# Side-chain swaps in a nanobody against a Bremerella carboxypeptidase regulatory-like domain protein

The target is a carboxypeptidase regulatory-like domain-containing protein from Bremerella, and the sequence shown may be one domain of it. The binder is a nanobody (VHH) of 113 residues.

Target sequence: MNLTRNQWRQILPLLSILALTVGCGQTTYDGVGAVEGTITLDGHAYPNAMITFSPINGGRPSNGLTDEQGHYELVYIRTQKGAEVGQHSVKILTMPEKHNGPGMPSTAMPKEVLPIRYNRRSELKATVEEKANTIDFALESK

Starting nanobody: QVQLQESGGGLVQPGGSLRLSCAASGTSSNLYNTGWYRQAPGKERELVASIYIFDVTLYAESVEGRFTISRDNVKNTLYLQMNSLKPEDTAMYYCRDYMDGSWGQGTQVTVSS

Predicted structure:
């Protein structure tokens, strides 16, 4: 008698019990495209960057924050992702490390690390299409 | 260029309250990364409170629990609710848009005992 024991897979017909749910979806806005991408500085992933897409014709800006891999995703309103379709002026700033939450840091004003051509005098532009957009920014510290 | 105009300052007794407003206008006037600063006579301008994208807020230790920063994106206005005011809160109060680097002209707050 061999030691081959039963290895029974349960052979039930897969009743695809489709849970009938389409949850109430998030509010969607016509003319909004999803936007994500990566920010680098001198070829290295750049975390803690605040990025804002502002429509050139007026309208609601969209914001993102880069993670440890330099990846961001824009938020349009509340939890809805994306930005309005069309051309945007783009500004990128570094979030101050010691300005998060309780335990307020020194009153000294932090200096922006990134060149002013990426923020106060931004030369950055992007076009958002009515689809998923991947838009990367390769910044230079010079 | 964003244009910033503060209002709501004045004379108040210790323990009183004031609400400052900062109205923004002009290009890029969305006040997403912005804050309040103050300057007392003979002192350097110091940070009071900041508000960033996703409503992340920061406060100076001297005002935490007494002041509340907020904004109204429809009105394009930044607020500072100041409660339990003390004489050491006496200063010229400025708003700043961090995206543009612009300052307002200031509004005076005087807390007189």
């Amino acid at each position: 008698m061999n030691l081959t024991r039963n290895q029974w897979r349960q052979i039930l017909p897969l009743l695809s019990i489709l849970a009938l749910t389409v949850g109430c979806g998030q509010t969607t806005y016509d003319g909004v495209g999803a936007v994500e991408g990566t920010i680098t500085l001198d070829g290295h992933a750049y975390p803690n960057a605040m990025i804002t897409f502002s429509p050139i014709n007026g309208g609601r800006p969209s914001n993102g924050l880069t993670d440890e891999q330099g990846h961001y995703e824009l938020v349009y309103i509340r939890t809805q992702k994306g930005a309005e379709v069309g051309q945007h002026s783009v500004k990128i700033l570094t979030m101050p490390e010691k300005h998060n939450g309780p335990g307020m840091p020194s009153t000294a004003m932090p200096k922006e690390v990134l060149p002013i051509r990426y923020n106060r005098r931004s030369e950055l532009k992007a076009t958002v299409e009515e689809k998923a957009n991947t838009i990367d920014f390769a910044l230079e510290s010079k | 260029q964003v244009q910033l105009q503060e209002s709501g300052g004045g004379l108040v007794q210790p323990g009183g309250s004031l609400r400052l407003s900062c109205a923004a206008s002009g290009t890029s006037s969305n006040l997403y990364n912005t804050g309040w600063y103050r300057q007392a006579p003979g002192k350097e301008r110091e940070l009071v409170a900041s508000i960033y994208i996703f409503d992340v807020t920061l406060y100076a230790e001297s005002v935490e629990g007494r002041f509340t920063i907020s904004r109204d994106n429809v009105k394009n206005t930044l607020y500072l609710q100041m409660n339990s005011l003390k004489p050491e809160d006496t200063a010229m109060y400025y708003c700043r848009d961090y995206m543009d680097g612009s300052w307002g002209q200031g509004t005076q707050v005087t807390v007189s005992s």

The site on the target combines strand residues, including M50, T52, N63, K91 and L93, with surrounding loops that carry R60, P61, V75, M95, P96, M109 and R120. Numbering is sequential along each chain and follows no antibody scheme.

Every structure and outcome here is a computed prediction, not an experimental measurement. Each design makes one or two swaps in the template, the best nanobody so far, and is compared with it.

## CDR2 and the patch around target M50

The first design combines Y52W and I53A in CDR2, and the modelled interaction gets much stronger. The binder's Y52 lies against target M50 and P96; tryptophan keeps both and also reaches L93 and M95. Binder A53 retains the isoleucine's contacts with target M50 and N63. Nearby, binder F54 gains contact with M50 as binder N33 loosens from it. The broad indole ring plausibly covers this hydrophobic patch better, although the swaps are not separated. Both enter the template.

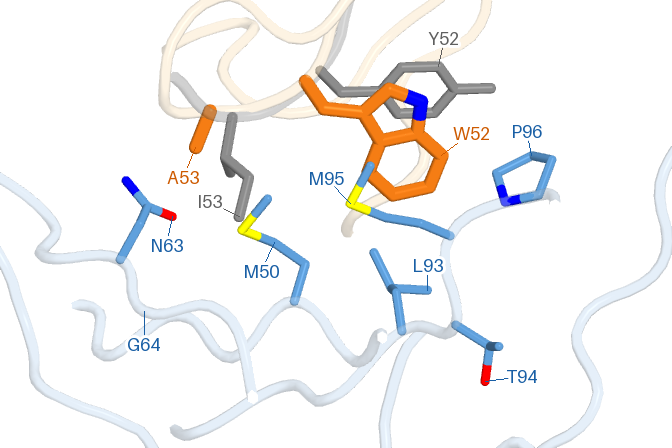
Y52W and I53A near target M50, N63, L93, M95 and P96, with old side chains gray, new ones orange and target residues blue. Only one of the repeated predictions is pictured each time, with dashes for its possible hydrogen bonds; the description keeps to bonds found in a majority of the models.

With S28Y in CDR1 and the reversion W52Y, the design ranks lower. Binder position 28, previously without a steady partner, now touches target S54. Tyrosine at 52 holds target M95 and P96 but lets go of M50 and L93. The lost coverage is a likely cause, though S28Y may contribute.

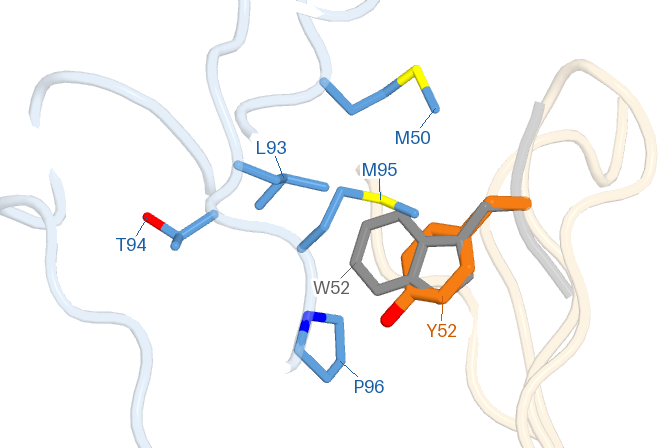
W52Y beside target M50, L93, M95 and P96.

## CDR1 and CDR3 along the strands

Pairing N33M in CDR1 with M99Y in CDR3 gives a much lower rank, and the complex can no longer be placed reliably. In the template, binder N33 only grazes target M50, T52, N63 and L93. Binder M99 rests against target T52 and K91, with a backbone hydrogen bond to K91. Both replacements are bulkier and may crowd the strands.

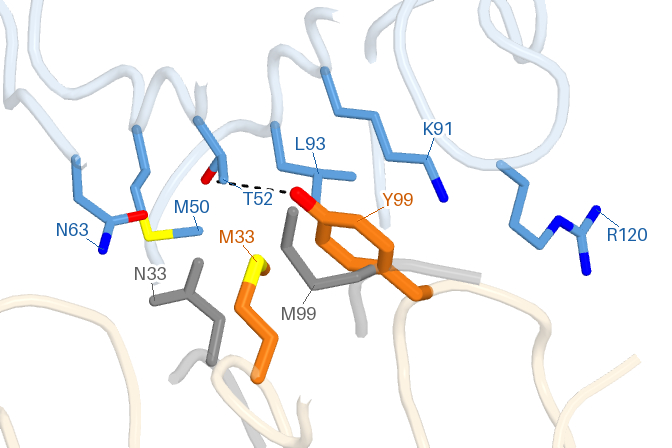
M99Y and N33M with target M50, T52, N63, K91, L93 and R120.

Y98R, alone in CDR3, also ranks far lower and leaves the binding geometry uncertain. The binder's tyrosine has only faint contact with target L93 and R120. Arginine may be unsuitable because it replaces a ring near a leucine and brings positive charge toward another arginine.

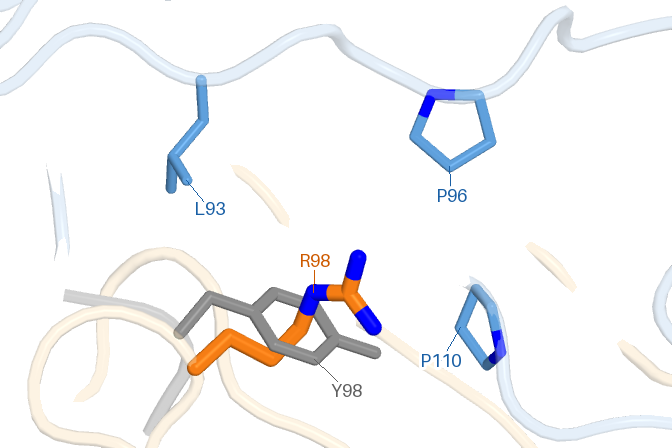
Y98R near target L93, P96 and P110.

The modelled interaction weakens with R96E and D100N, both in CDR3. Binder R96 sits close to the like-charged target R120, and glutamate turns that pairing into a salt bridge. Meanwhile binder D100, which brushes target K91 and R120, becomes a neutral asparagine that brushes only K91. Losing that acid may offset the new bridge, but the contacts do not settle it.

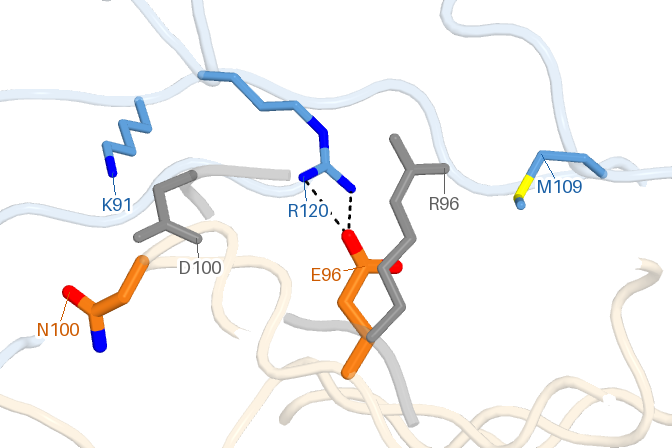
D100N and R96E with target K91, M109 and R120.

S28D with Y32F in CDR1 ranks below the template. Binder position 28 has no stable contact before or after. Binder Y32 skims target R60, P61 and N63, whereas phenylalanine settles against P61 alone. The missing hydroxyl could matter beside those polar residues, as could the added charge at 28.

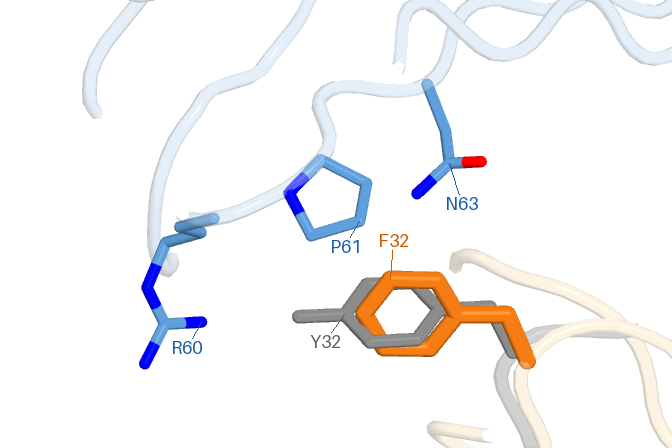
Y32F beside target R60, P61 and N63.

N33I by itself makes the modelled interaction much weaker, with no dependable placement of the binder. The asparagine's light contact with target M50, T52, N63 and L93 therefore does not mean the position is free to change. A branched, nonpolar side chain may fit this partly polar spot poorly.

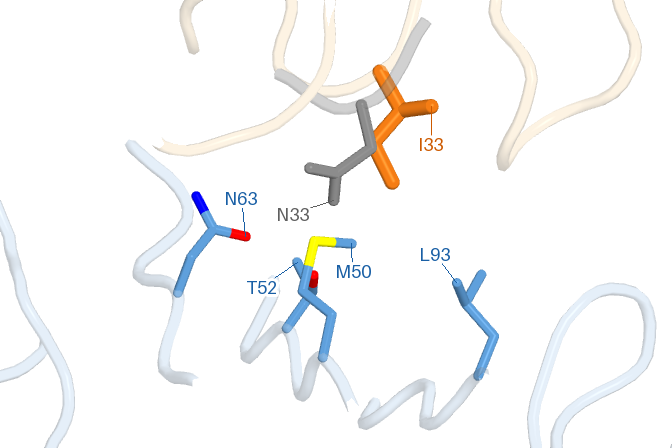
N33I among target M50, T52, N63 and L93.

## CDR2 and CDR3 on either side of binder position 33

L58I in CDR2 ranks higher. The binder's leucine touches target P96 and K98, while isoleucine touches only P96. Branching closer to the backbone may suit the proline or steady the binder's strand, but the contacts alone do not explain the gain. I58 joins W52 and A53 in the template.

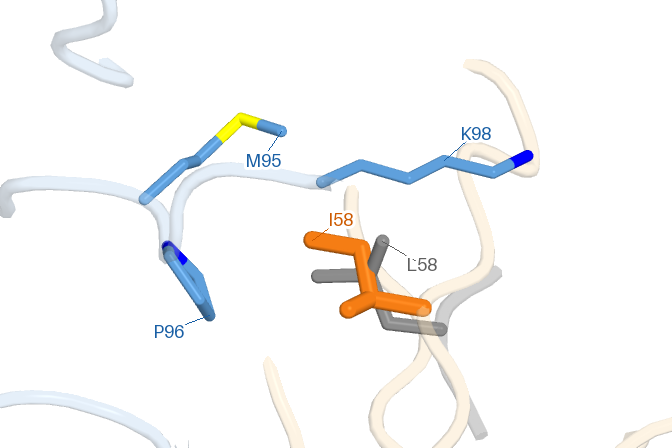
L58I next to target M95, P96 and K98.

Combining F54Y in CDR2 with G101M in CDR3 sends the rank far down, and no trustworthy arrangement emerges. Binder F54 nestles against target M50, N63, G64 and V75, where there may be little room for a hydroxyl. Binder G101 just reaches target R120, and any side chain there could strain CDR3. Either swap could be responsible.

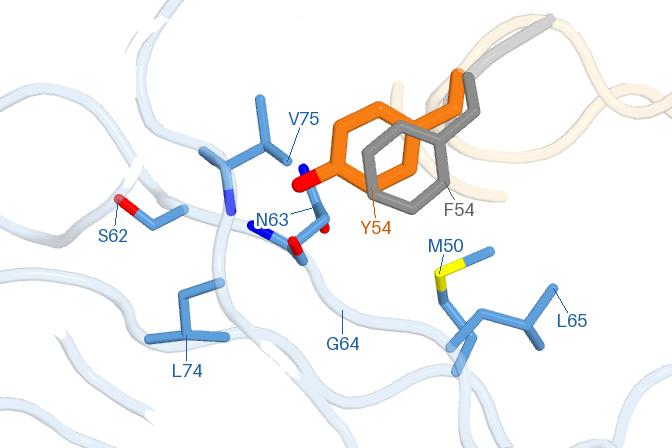
F54Y, with the variant laid onto the earlier design's pose, near target M50, N63, G64 and V75.

A design carrying N33Y and M99L ranks much lower. Binder Y33 presses on target M50, N63 and L93 and forms hydrogen bonds to T52 and N63. Binder L99 keeps target T52 and K91 and adds L93, but lacks the backbone hydrogen bond. Binder W52 also loses target L93, and binder F54 loses M50, which suggests that the new contacts displace more useful ones.

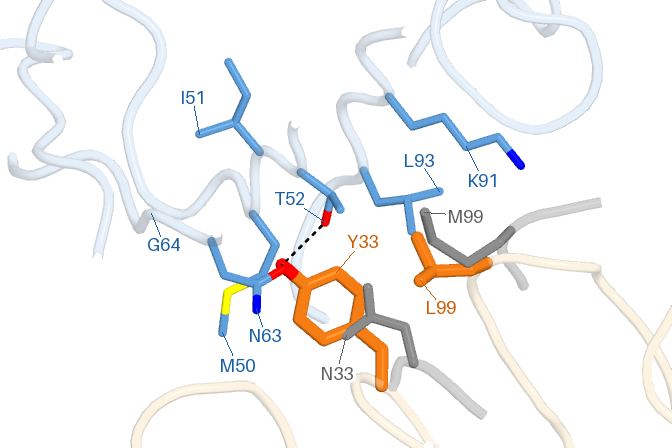
M99L and N33Y with target M50, T52, N63, K91 and L93.

For N33F alone, the modelled interaction is again much weaker. The ring lies against target M50 and L93, which the asparagine merely grazes. Hydrophobic contact here evidently does not make up for replacing a small polar residue, though the contacts do not show why.

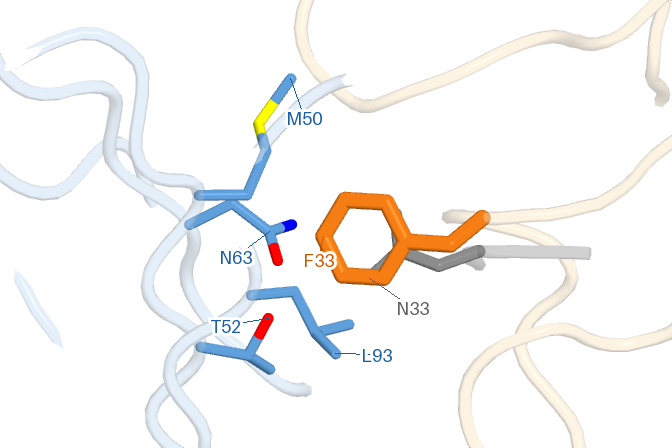
N33F among target M50, T52, N63 and L93.

The single swap M99W ranks far below the template. Tryptophan still meets target T52 and K91, but the backbone hydrogen bond to K91 disappears, as it does with leucine. The slim, flexible methionine may be what lets the binder's backbone approach.

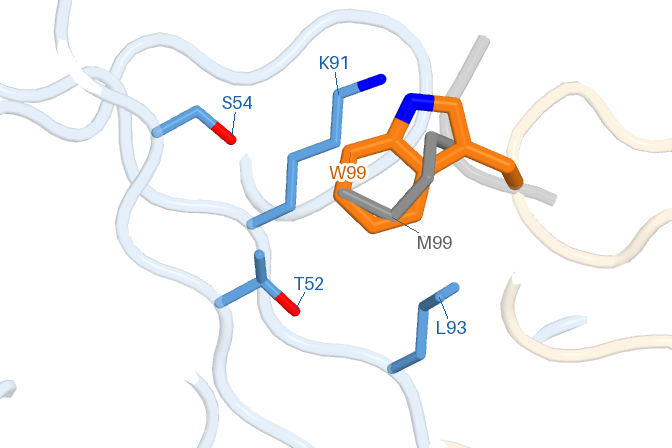
M99W beside target T52, S54, K91 and L93.

F54D with G101V greatly weakens the modelled interaction and leaves the binder's position unresolved. Aspartate puts a charge where the ring meets target M50, N63, G64 and V75, and valine adds bulk near target R120. Since binder positions 54 and 101 again change together, their effects remain entangled.

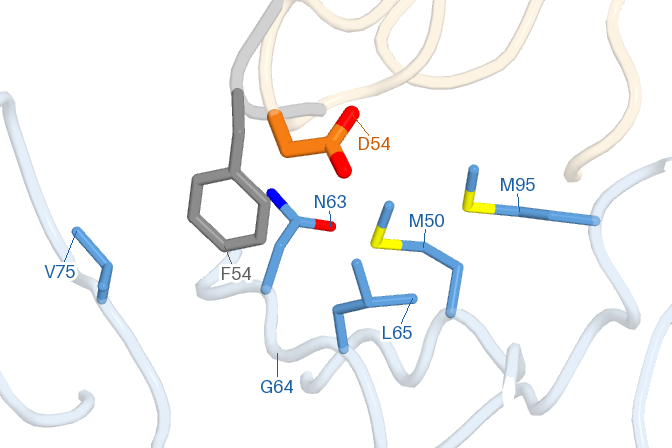
F54D, with the variant laid onto the earlier design's pose, near target M50, N63, G64 and V75.

Together, N33F and W52Y rank much lower, without a reliable model of the complex. The template's N33 and W52 both border target M50 and L93. N33F is already costly alone, and shrinking the neighboring ring does not rescue it.

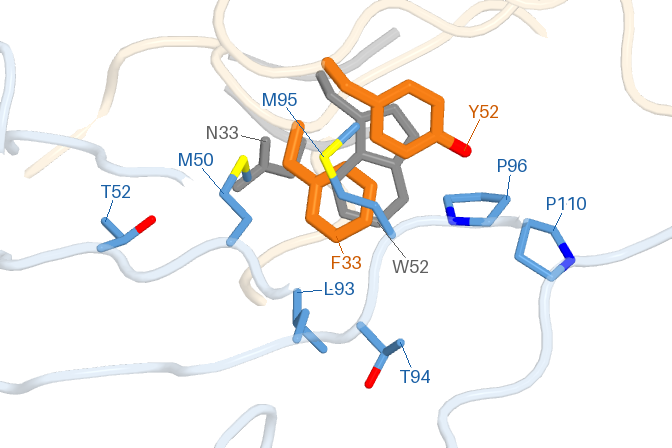
W52Y and N33F with target M50, T52, L93, M95 and P96.

## The loops bordering the strands

The reversion I58L, paired with M99D, ranks far lower, and the binder shifts on the target. Binder L58 touches target M95 as well as P96, and framework L47 gains P96. Binder D99 gives up the methionine's packing and backbone hydrogen bond, only skimming target K91, L93 and R120 despite the positive charges there. The earlier difference between leucine and isoleucine is smaller, so M99D probably accounts for much of the drop.

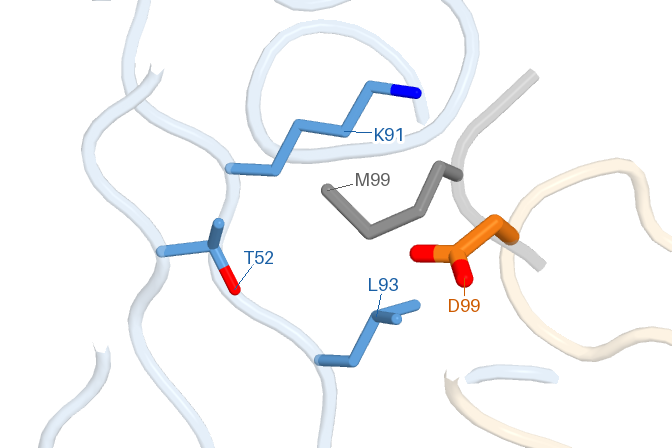
M99D near target T52, K91 and L93.

With N33D and F54P, the modelled interaction becomes much weaker and the nanobody docks differently. Binder D33 forms a salt bridge with target K91. Binder P54 meets target R60 and P61, away from the phenylalanine's place at M50, N63, G64 and V75. The salt bridge belongs to this other arrangement, so it says little about what suits the original one.

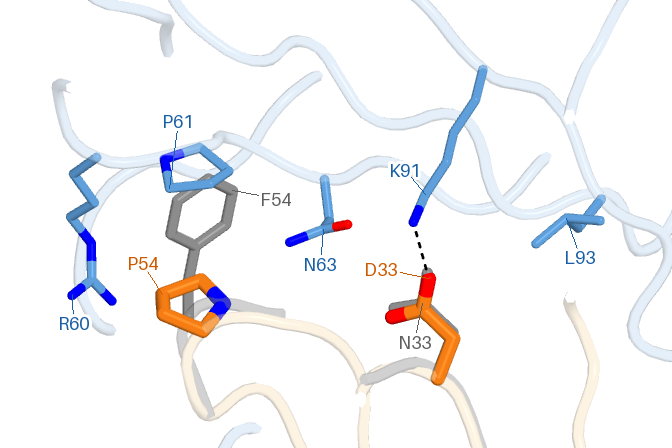
F54P and N33D, with the old binder laid onto the new pose, near target R60, P61, N63, K91 and L93.

Y32Q and I58E together yield a much lower rank and a shifted binder. In this template, binder Y32 forms a hydrogen bond to target R60, whereas glutamine only brushes N63. Binder E58 still touches target P96 but sets a charge beside its nonpolar ring. New contacts of binder F54 with target L65 and binder M99 with target L93 do not compensate.

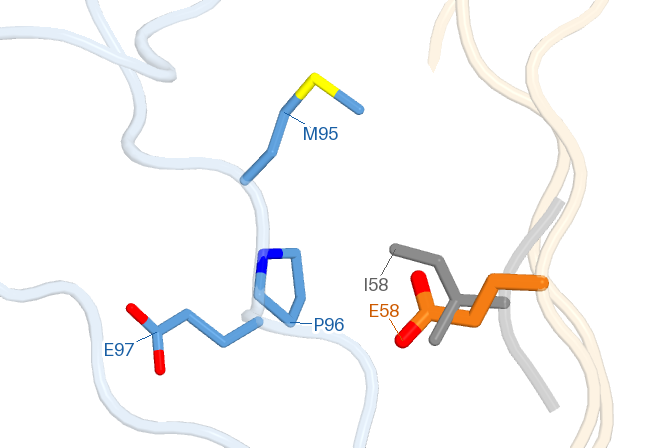
I58E beside target M95, P96 and E97.

N30Y in CDR1 with V56I in CDR2 strengthens the modelled interaction. Binder N30 has no consistent partner in the template, while tyrosine lies against target P61, a favorable kind of pairing between aromatic and proline rings. Binder I56 keeps the valine's contact with target M95 using a slightly larger side chain, and framework L47 gains target P96. Neither swap is tested alone, and both are carried forward.

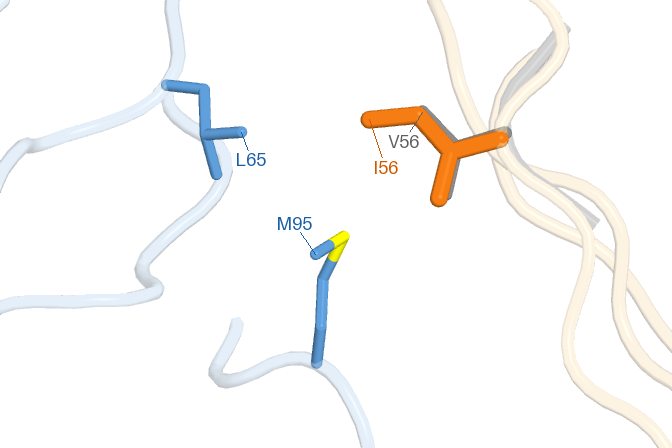
V56I next to target L65 and M95.

## The whole interface

The best design overall carries N30Y, Y52W, I53A, V56I and L58I. It ranks far higher than the starting nanobody, and its interface is predicted with confidence.

Final nanobody: QVQLQESGGGLVQPGGSLRLSCAASGTSSYLYNTGWYRQAPGKERELVASIWAFDITIYAESVEGRFTISRDNVKNTLYLQMNSLKPEDTAMYYCRDYMDGSWGQGTQVTVSS

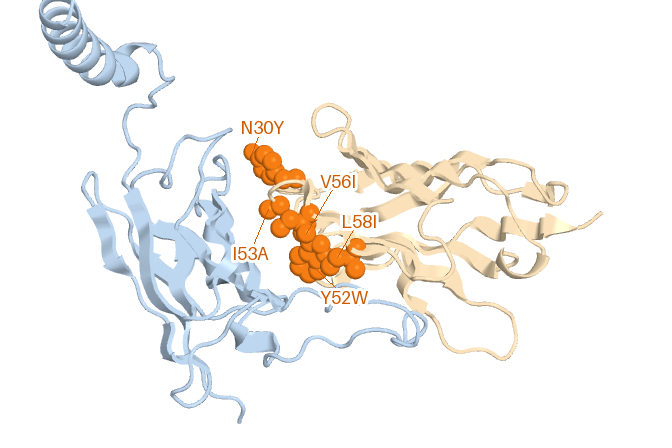
The whole final complex, with the target pale blue, the binder pale orange and side chains that differ from the start as orange spheres.

## What this target wants from a binder

The predictions favor hydrophobic coverage by CDR2. Binder W52 spans target M50, L93, M95 and P96, with a small A53 beside it and F54 against target M50, N63, G64 and V75. Isoleucines at binder positions 56 and 58 meet target M95 and P96. Of these positions, only 58 has its preference isolated by a single swap.

At the strands, the predictions favor the binder's original residues: a small, neutral, polar N33, an aromatic Y98 against target L93, and a flexible M99 with its backbone hydrogen bond to target K91. At the edge, binder Y30 and Y32 lie against target P61. The framework also contributes, though it is never varied: Y37, R45 and W103 meet target M109, L47 meets target P96 and P110, and E61 forms a hydrogen bond to target H99.

The clearest things to avoid in the binder are larger hydrophobic residues at 33, arginine at 98 and tryptophan at 99. Paired swaps also argue, less directly, against replacing Y32, F54 or G101 and against acids at 58 or 99. An added contact or salt bridge is not enough by itself, since the predictions favor designs that keep the CDR2 packing and the hydrogen bond to target K91 intact.